Designing a minibinder against an IrrE N-terminal-like domain-containing protein

The surface this binder covers is mostly one long loop of the target, an IrrE N-terminal-like domain-containing protein, with parts of nearby helices at its edges. The loop mixes glycines, prolines and polar residues with larger hydrophobic side chains. The binder has 89 residues arranged in four helices.

Target sequence: MVKVHADLPPLPLRPRAWQWLQWYGVRVVVKDPHSTRGGGLWWPDKKLVELETAQEEAAIHELAHAWWEEQRKNVSVRTTFSEMVRRLSQETDSRYRRAAGLAYVYEHGDPNTGFKGMFQPDGTIIDWEQYAGLASGIMGQPALLPPYIRGFYTELFDFDNNGEGN

Starting binder: MSESEREEKARALRKALESLDQAEELLDKVAEGRKEEALEAMRRLVGGSDEDLEQIYRGLRDPAARARVRERIRKIREKLEAMLAEVER

Predicted starting complex, target first:
Amino acid sequence: MVKVHADLPPLPLRPRAWQWLQWYGVRVVVKDPHSTRGGGLWWPDKKLVELETAQEEAAIHELAHAWWEEQRKNVSVRTTFSEMVRRLSQETDSRYRRAAGLAYVYEHGDPNTGFKGMFQPDGTIIDWEQYAGLASGIMGQPALLPPYIRGFYTELFDFDNNGEGN
Amino acid sequence: MSESEREEKARALRKALESLDQAEELLDKVAEGRKEEALEAMRRLVGGSDEDLEQIYRGLRDPAARARVRERIRKIREKLEAMLAEVER
């Protein structure tokens, strides 16, 4: 668990991942720690995570964008990731039902929250929203993912963060 | 499902269908070479760096790429319309 901002609870980030994000130049701002308004933004050209309030889910989402920014420069990495999300959307193992449901939304749309994507030329959904959305949807818990996609998150999030406090 | 829950689901489905309309309008802007309008629409929808959005724009200039994306939109639209019809039955 890592303290990234005074007003946030410790996040399930690996200490080395947070050290890298700081070195990369990522800054975190909480506009109003007393607000009930949720949400956030990742500004890639400013390397800024901007949160409306001290909300853990939004912080995980925006920090995942920041982490993915450098990783996605490798075309093979982002293409493989999007293929694994498509595979996950079809996953039937009950251990991974939550993650499969999230991946299904990215492949098929969600009638309750609307369609949240833009298509790439190869017909897949924009990879950076898939990455950050899945990160926050599992609340930084890579164990909720099947092995074939889990590795995309184990360098960012603590693998044993659920109850071990490492 | 209560009548209130059914009405909320129908509204969400209509909003999702509107989002697909916006995606098709984006493809139209790309096909017509309206680059600045397409990039601004992309930025509003998904963010991302100027370099990444420009690369996507260039790729979508290919008619085969747009055809692939329109087929994905068609499949999603069919599913959403079927769900809306079920909710309104």

Every structure and outcome here is a computed prediction, and none has been tested by experiment. Each candidate is made from the incumbent, the best design so far, and compared with it. Mutations are always in the binder, and residues numbered above 100 always belong to the target.

1. Problem: A12, in helix 1, only grazes the target's P111 and N112. What does the larger, branched side chain of A12I do? Solution: Predicted binding is weaker, and the starting design remains the incumbent. The candidate cannot be placed reliably on the target, so there are no contacts to explain the result.

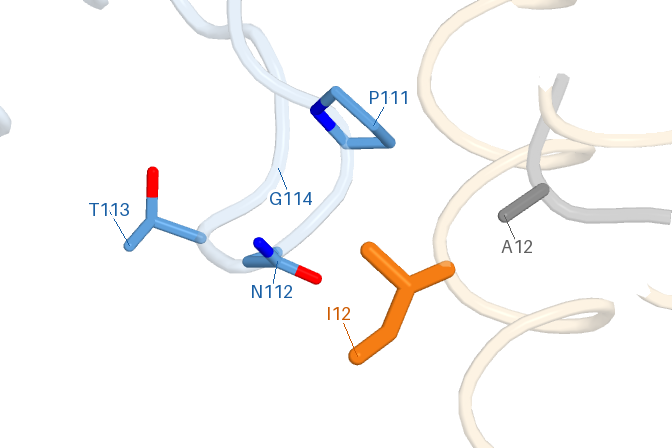
A12I is shown with the old side chain in gray, the new one in orange, and target residues P111, N112, T113 and G114 in blue. The close-ups each come from a single predicted structure, whose polar contacts are dashed; a bond that most other predictions lack is treated as absent in the text.

2. Problem: V46, in helix 2, lies against G117, M118, I126 and W128, and its backbone hydrogen-bonds to W128. L80, in helix 4, just reaches P111. How do V46P and L80F fare together? Solution: The pair gives weaker predicted binding and is dropped. No dependable arrangement of the complex emerges. Proline may disturb the helix and its backbone hydrogen bond, but the effects of the two mutations cannot be separated.

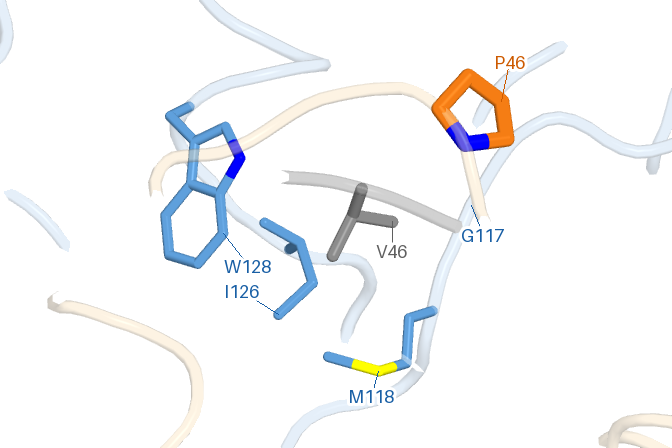
V46P is laid onto the earlier design's pose beside target residues G117, M118, I126 and W128.

3. Problem: V46S puts a small polar side chain at the same site, against G117, M118, I126 and W128. What follows? Solution: Predicted binding is stronger, and V46S enters the incumbent. Serine keeps the M118 contact and the backbone hydrogen bond to W128 while giving up the other packing. That bond may matter more than valine's bulk, although the contacts do not explain the gain itself.

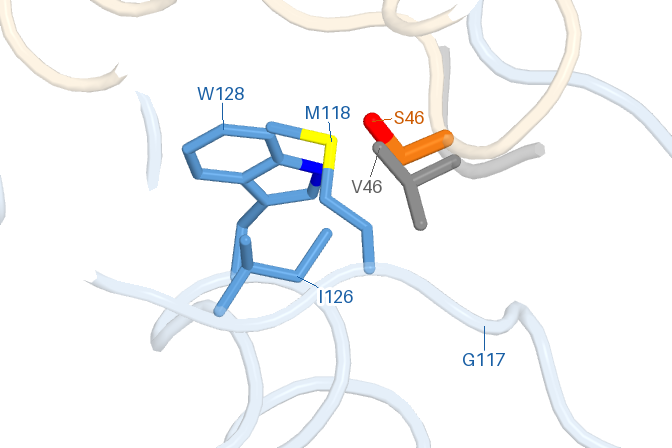
V46S appears with target residues G117, M118, I126 and W128.

4. Problem: K9, in helix 1, brushes N112. What happens when K9F exchanges its charge for an aromatic ring? Solution: The incumbent stays, because predicted binding is weaker. F9 finds no lasting partner on the target, and the binder's I56 loses contact with M118. A hydrophobic ring probably offers little without a surface to cover.

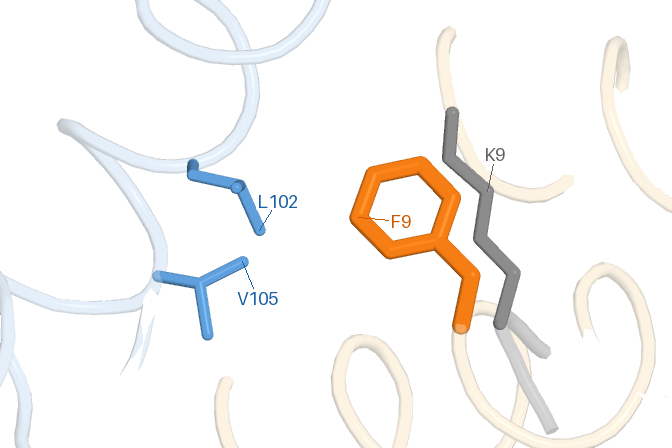
K9F is shown with target residues L102 and V105, with the old binder laid onto the new pose.

5. Problem: L13, in helix 1, rests on P111. Aromatic rings often stack on proline, but need more room than leucine. Which way does L13F go? Solution: It goes toward weaker predicted binding, so leucine stays. F13 still rests on P111 and gains no new partner, which leaves the decline unexplained.

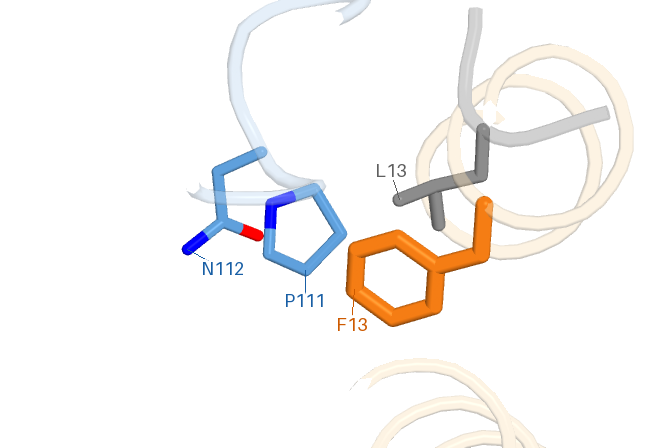
L13F is drawn beside target residues P111 and N112.

6. Problem: A16, in helix 1, lightly touches D110, P111 and F115, while K79, in helix 4, hydrogen-bonds to Y104. What comes of combining A16L and K79F? Solution: Binding is predicted to be weaker, and neither is kept. L16 meets F115, and F79 lies against Y104 and V105, but the hydrogen bond is gone and the binder's L80 and M83 both leave P111. The new packing may not repay those losses.

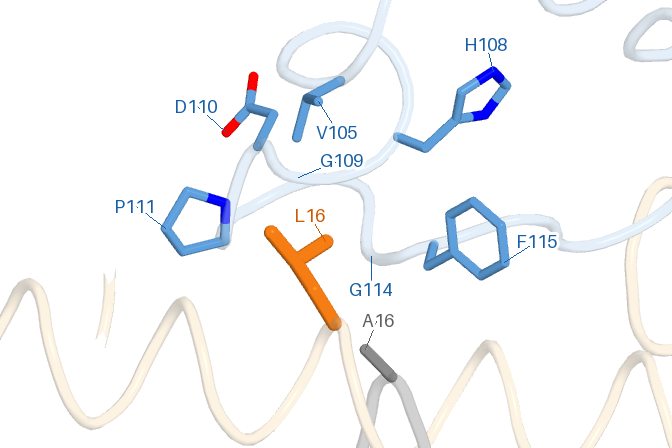
A16L is shown with target residues including D110, P111 and F115.

7. Problem: G59, in helix 3, makes only glancing contact with P121. What is the effect of adding an acidic side chain through G59E? Solution: Predicted binding is far weaker, and glycine stays. The candidate has no well-defined position on the target. There may be too little room for a side chain near P121, though no contacts confirm this.

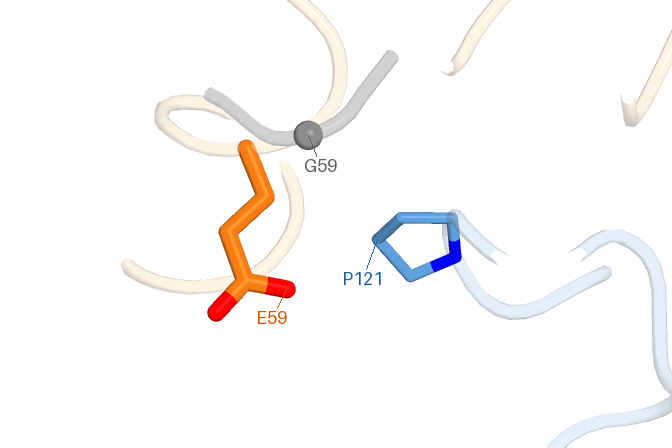
G59E appears next to the target's P121.

8. Problem: A23, in helix 1, skims G117 and F119, and R68, in helix 4, hydrogen-bonds to the backbone of P121. How does A23M with R68K compare? Solution: This candidate has stronger predicted binding, and both mutations carry forward. M23 settles against M118 and F119, and K68 against D122 and G123. The binder's R72 gains contact with F119 but loses its hydrogen bond to the E107 backbone, while I76 leaves H108. Methionine plausibly fills hydrophobic space that alanine leaves open, but the credit belongs to the pair.

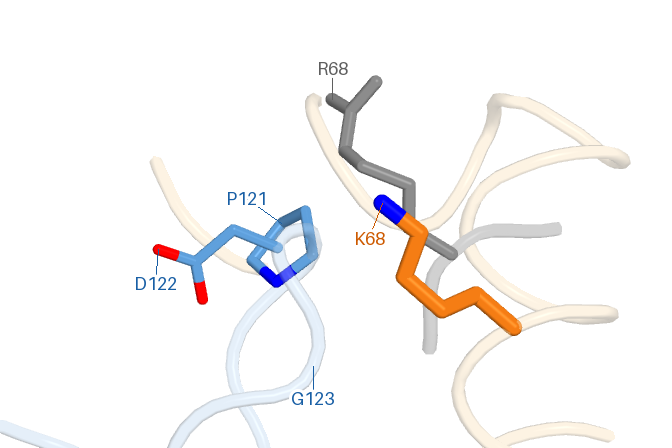
R68K is drawn with target residues P121, D122 and G123.

9. Problem: G59 sits at the fringe of P121, and M83, in helix 4, now lies against N112. What do G59Q and M83V do together? Solution: They make predicted binding much weaker and are discarded. The modelled complex is too uncertain to read. The resemblance to G59E suggests crowding at position 59, but M83V could also contribute.

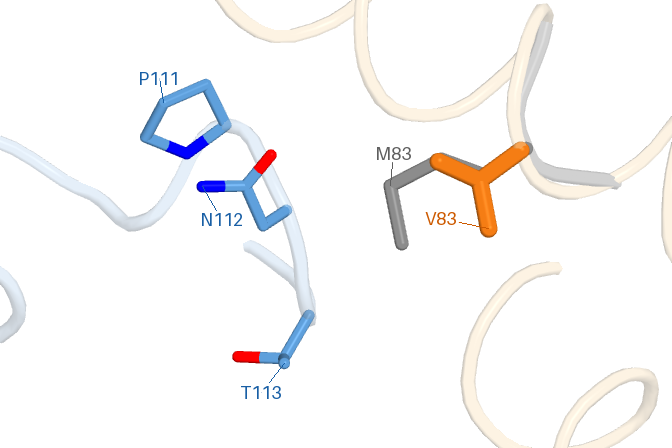
M83V is laid onto the earlier design's pose near target residues P111, N112 and T113.

10. Problem: L45, in helix 2, presses against M118. How does the polar amide of L45Q serve there? Solution: Predicted binding is weaker, leaving the incumbent unchanged. Q45 only grazes K116 and G117 and no longer covers M118. An amide is probably a poorer partner than leucine for methionine's nonpolar side chain.

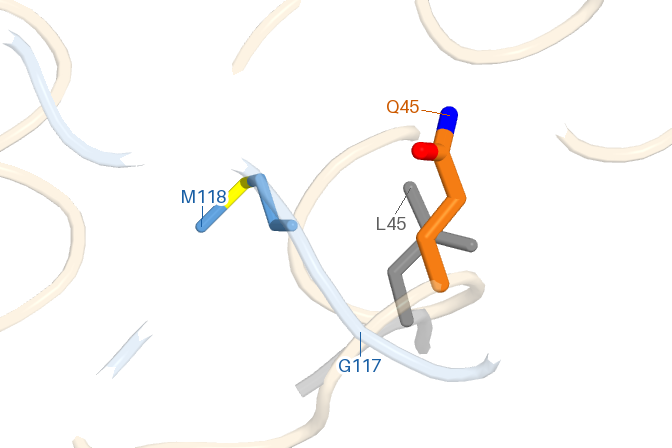
L45Q is shown beside target residues G117 and M118.

11. Problem: I56, in helix 3, contacts M118 and W128. The binder's R72, in helix 4, lies along F119 and hydrogen-bonds to H108 and to the backbones of H108 and G123. What results from I56R with R72K? Solution: Far weaker predicted binding rules the pair out. Without a trustworthy placement, the cause is uncertain. Arginine may bring charge into a hydrophobic patch, and lysine may be unable to reproduce the hydrogen bonds at position 72.

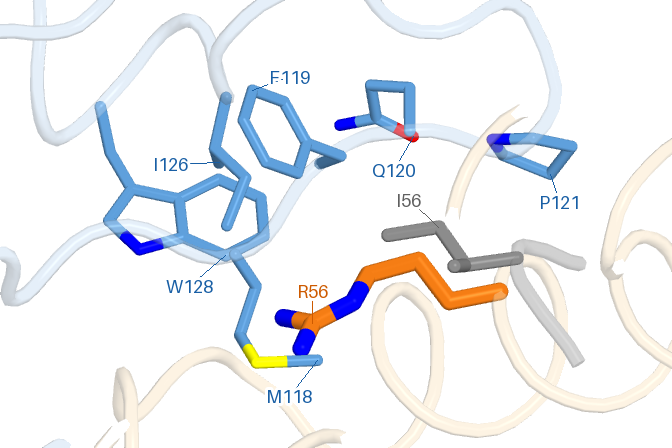
I56R appears among target residues M118, F119, Q120, P121, I126 and W128.

12. Problem: L45 still rests on M118. What if L45T substitutes a shorter, branched side chain with a hydroxyl group? Solution: Predicted binding comes out weaker, so L45 remains. Threonine makes no consistent contact with the target, probably because it cannot reach M118.

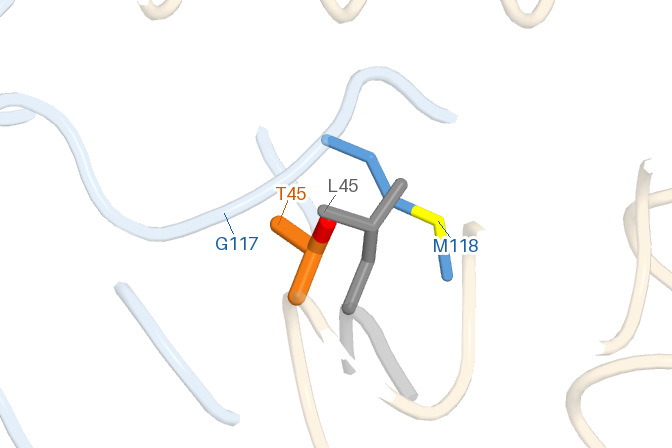
L45T is drawn with target residues G117 and M118.

13. Problem: I73, in helix 4, sits against F119. I73L keeps its size and hydrophobicity but moves the branch point outward. Does that matter? Solution: Predicted binding is stronger, and this candidate becomes the incumbent. L73 touches both F115 and F119, although the binder's S19 leaves F115 and its R72 loses the hydrogen bond to the G123 backbone. Leucine's shape seems better suited to spanning the two rings.

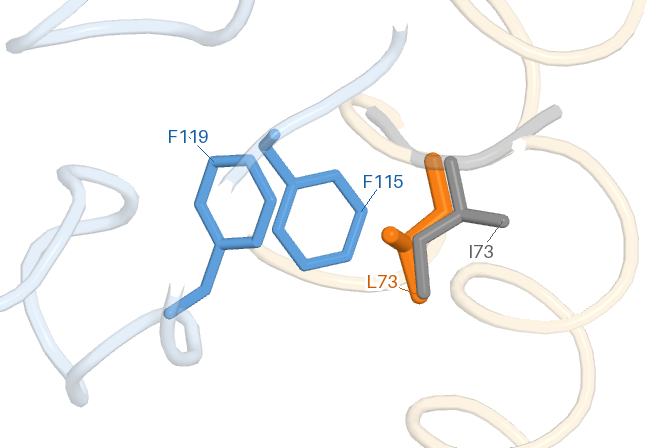
I73L is shown with target residues F115 and F119.

14. Problem: L45I makes the reverse exchange, moving the branch point inward on a side chain that contacts M118. What is the result? Solution: Predicted binding is far weaker, and the mutation is dropped. I45 scarcely reaches G117 and M118. Elsewhere in the binder, L26 picks up M118 and R72 regains its bond to G123, but L73 loses F115. All three replacements at position 45 loosen its hold on M118, suggesting that leucine's shape matters as well as its hydrophobicity.

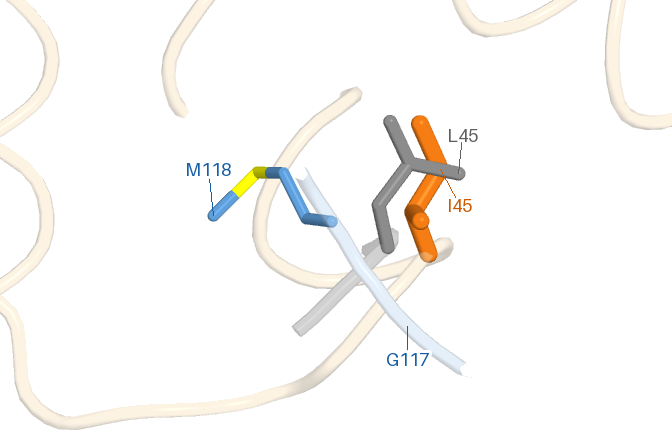
L45I appears beside target residues G117 and M118.

15. Problem: In the incumbent, K79 lies against P111. What does K79N, with its shorter, neutral amide, change? Solution: It gives stronger predicted binding and is kept. N79 stays against P111 and hydrogen-bonds to both the P111 backbone and N112. The binder's I76 shifts from F119 to G109 and P111. The short amide probably suits the polar groups on this part of the loop better than a long, flexible lysine.

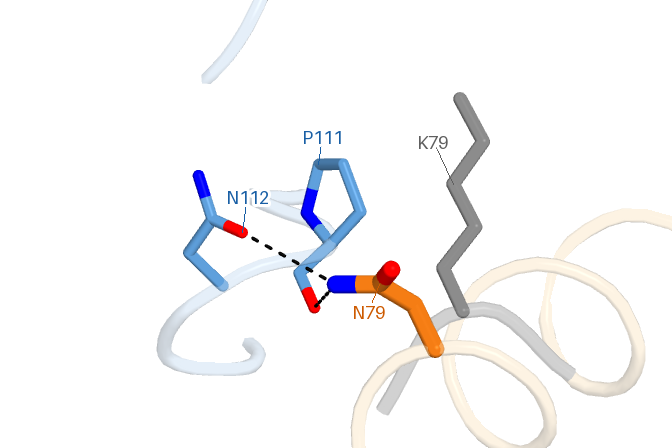
K79N is drawn next to target residues P111 and N112.

16. Problem: M23 now contacts F115, M118 and F119. How does M23R, another long side chain but a charged one, perform? Solution: The incumbent holds, as predicted binding is much weaker. R23 keeps F115 and hydrogen-bonds to the backbones of F115 and G117, but gives up M118 and F119. The binder's L45, S46 and R72 also lose packing against M118, W128 and H108, respectively. Its L13 and S49 gain contact with the target's P111 and P44, while its D52 approaches the like-charged target E69. The new hydrogen bonds apparently cannot replace the lost hydrophobic packing.

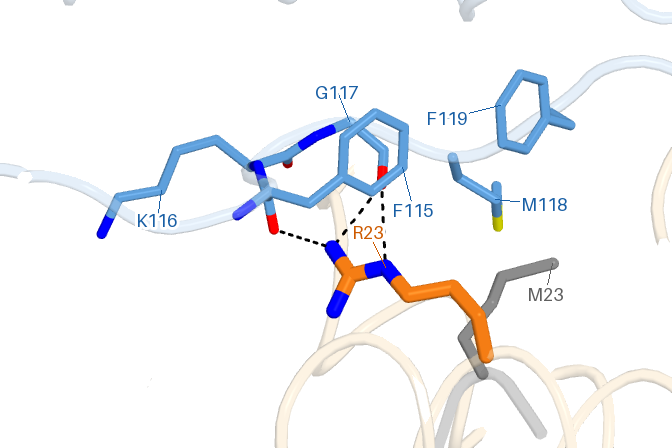
M23R is shown with target residues F115, K116, G117, M118 and F119.

The best design overall is candidate 15, which carries A23M, V46S, R68K, I73L and K79N. Its predicted binding is far stronger than that of the starting design, and its interface is modelled with confidence.

Final binder: MSESEREEKARALRKALESLDQMEELLDKVAEGRKEEALEAMRRLSGGSDEDLEQIYRGLRDPAARAKVRERLRKIRENLEAMLAEVER

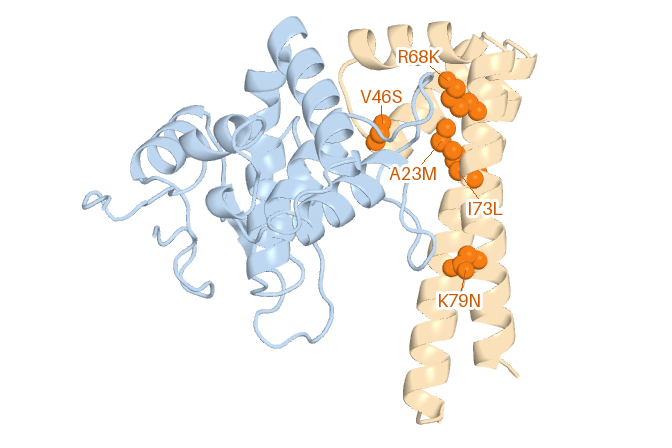
The whole final complex is shown with the target in pale blue, the binder in pale orange, and the side chains that differ from the start as orange spheres.

The predictions favor a binder that surrounds the target's F115, M118 and F119 with well-fitted hydrophobic side chains. M23 reaches all three, supported by L20, M42, L45, I56, V69 and L73. Shape counts, with leucine preferred to isoleucine at both 45 and 73. Nearby, L60 and A65 cover P121, while I76, L80 and M83 cover the stretch around P111 and N112.

Around that core, the predictions favor small polar residues at two sites: serine at 46, which preserves the backbone hydrogen bond to W128, and asparagine at 79, which bonds to P111 and N112. The binder's R72 hydrogen-bonds to H108, and its D52 forms a salt bridge with the target's R72.

The predictions disfavor a charged arginine at 23 and possibly at 56, polar or beta-branched residues at 45, and long polar replacements for G59. Larger hydrophobic side chains at 9, 12 and 13 also give weaker predicted binding, so being close to the target is not by itself a reason to add bulk.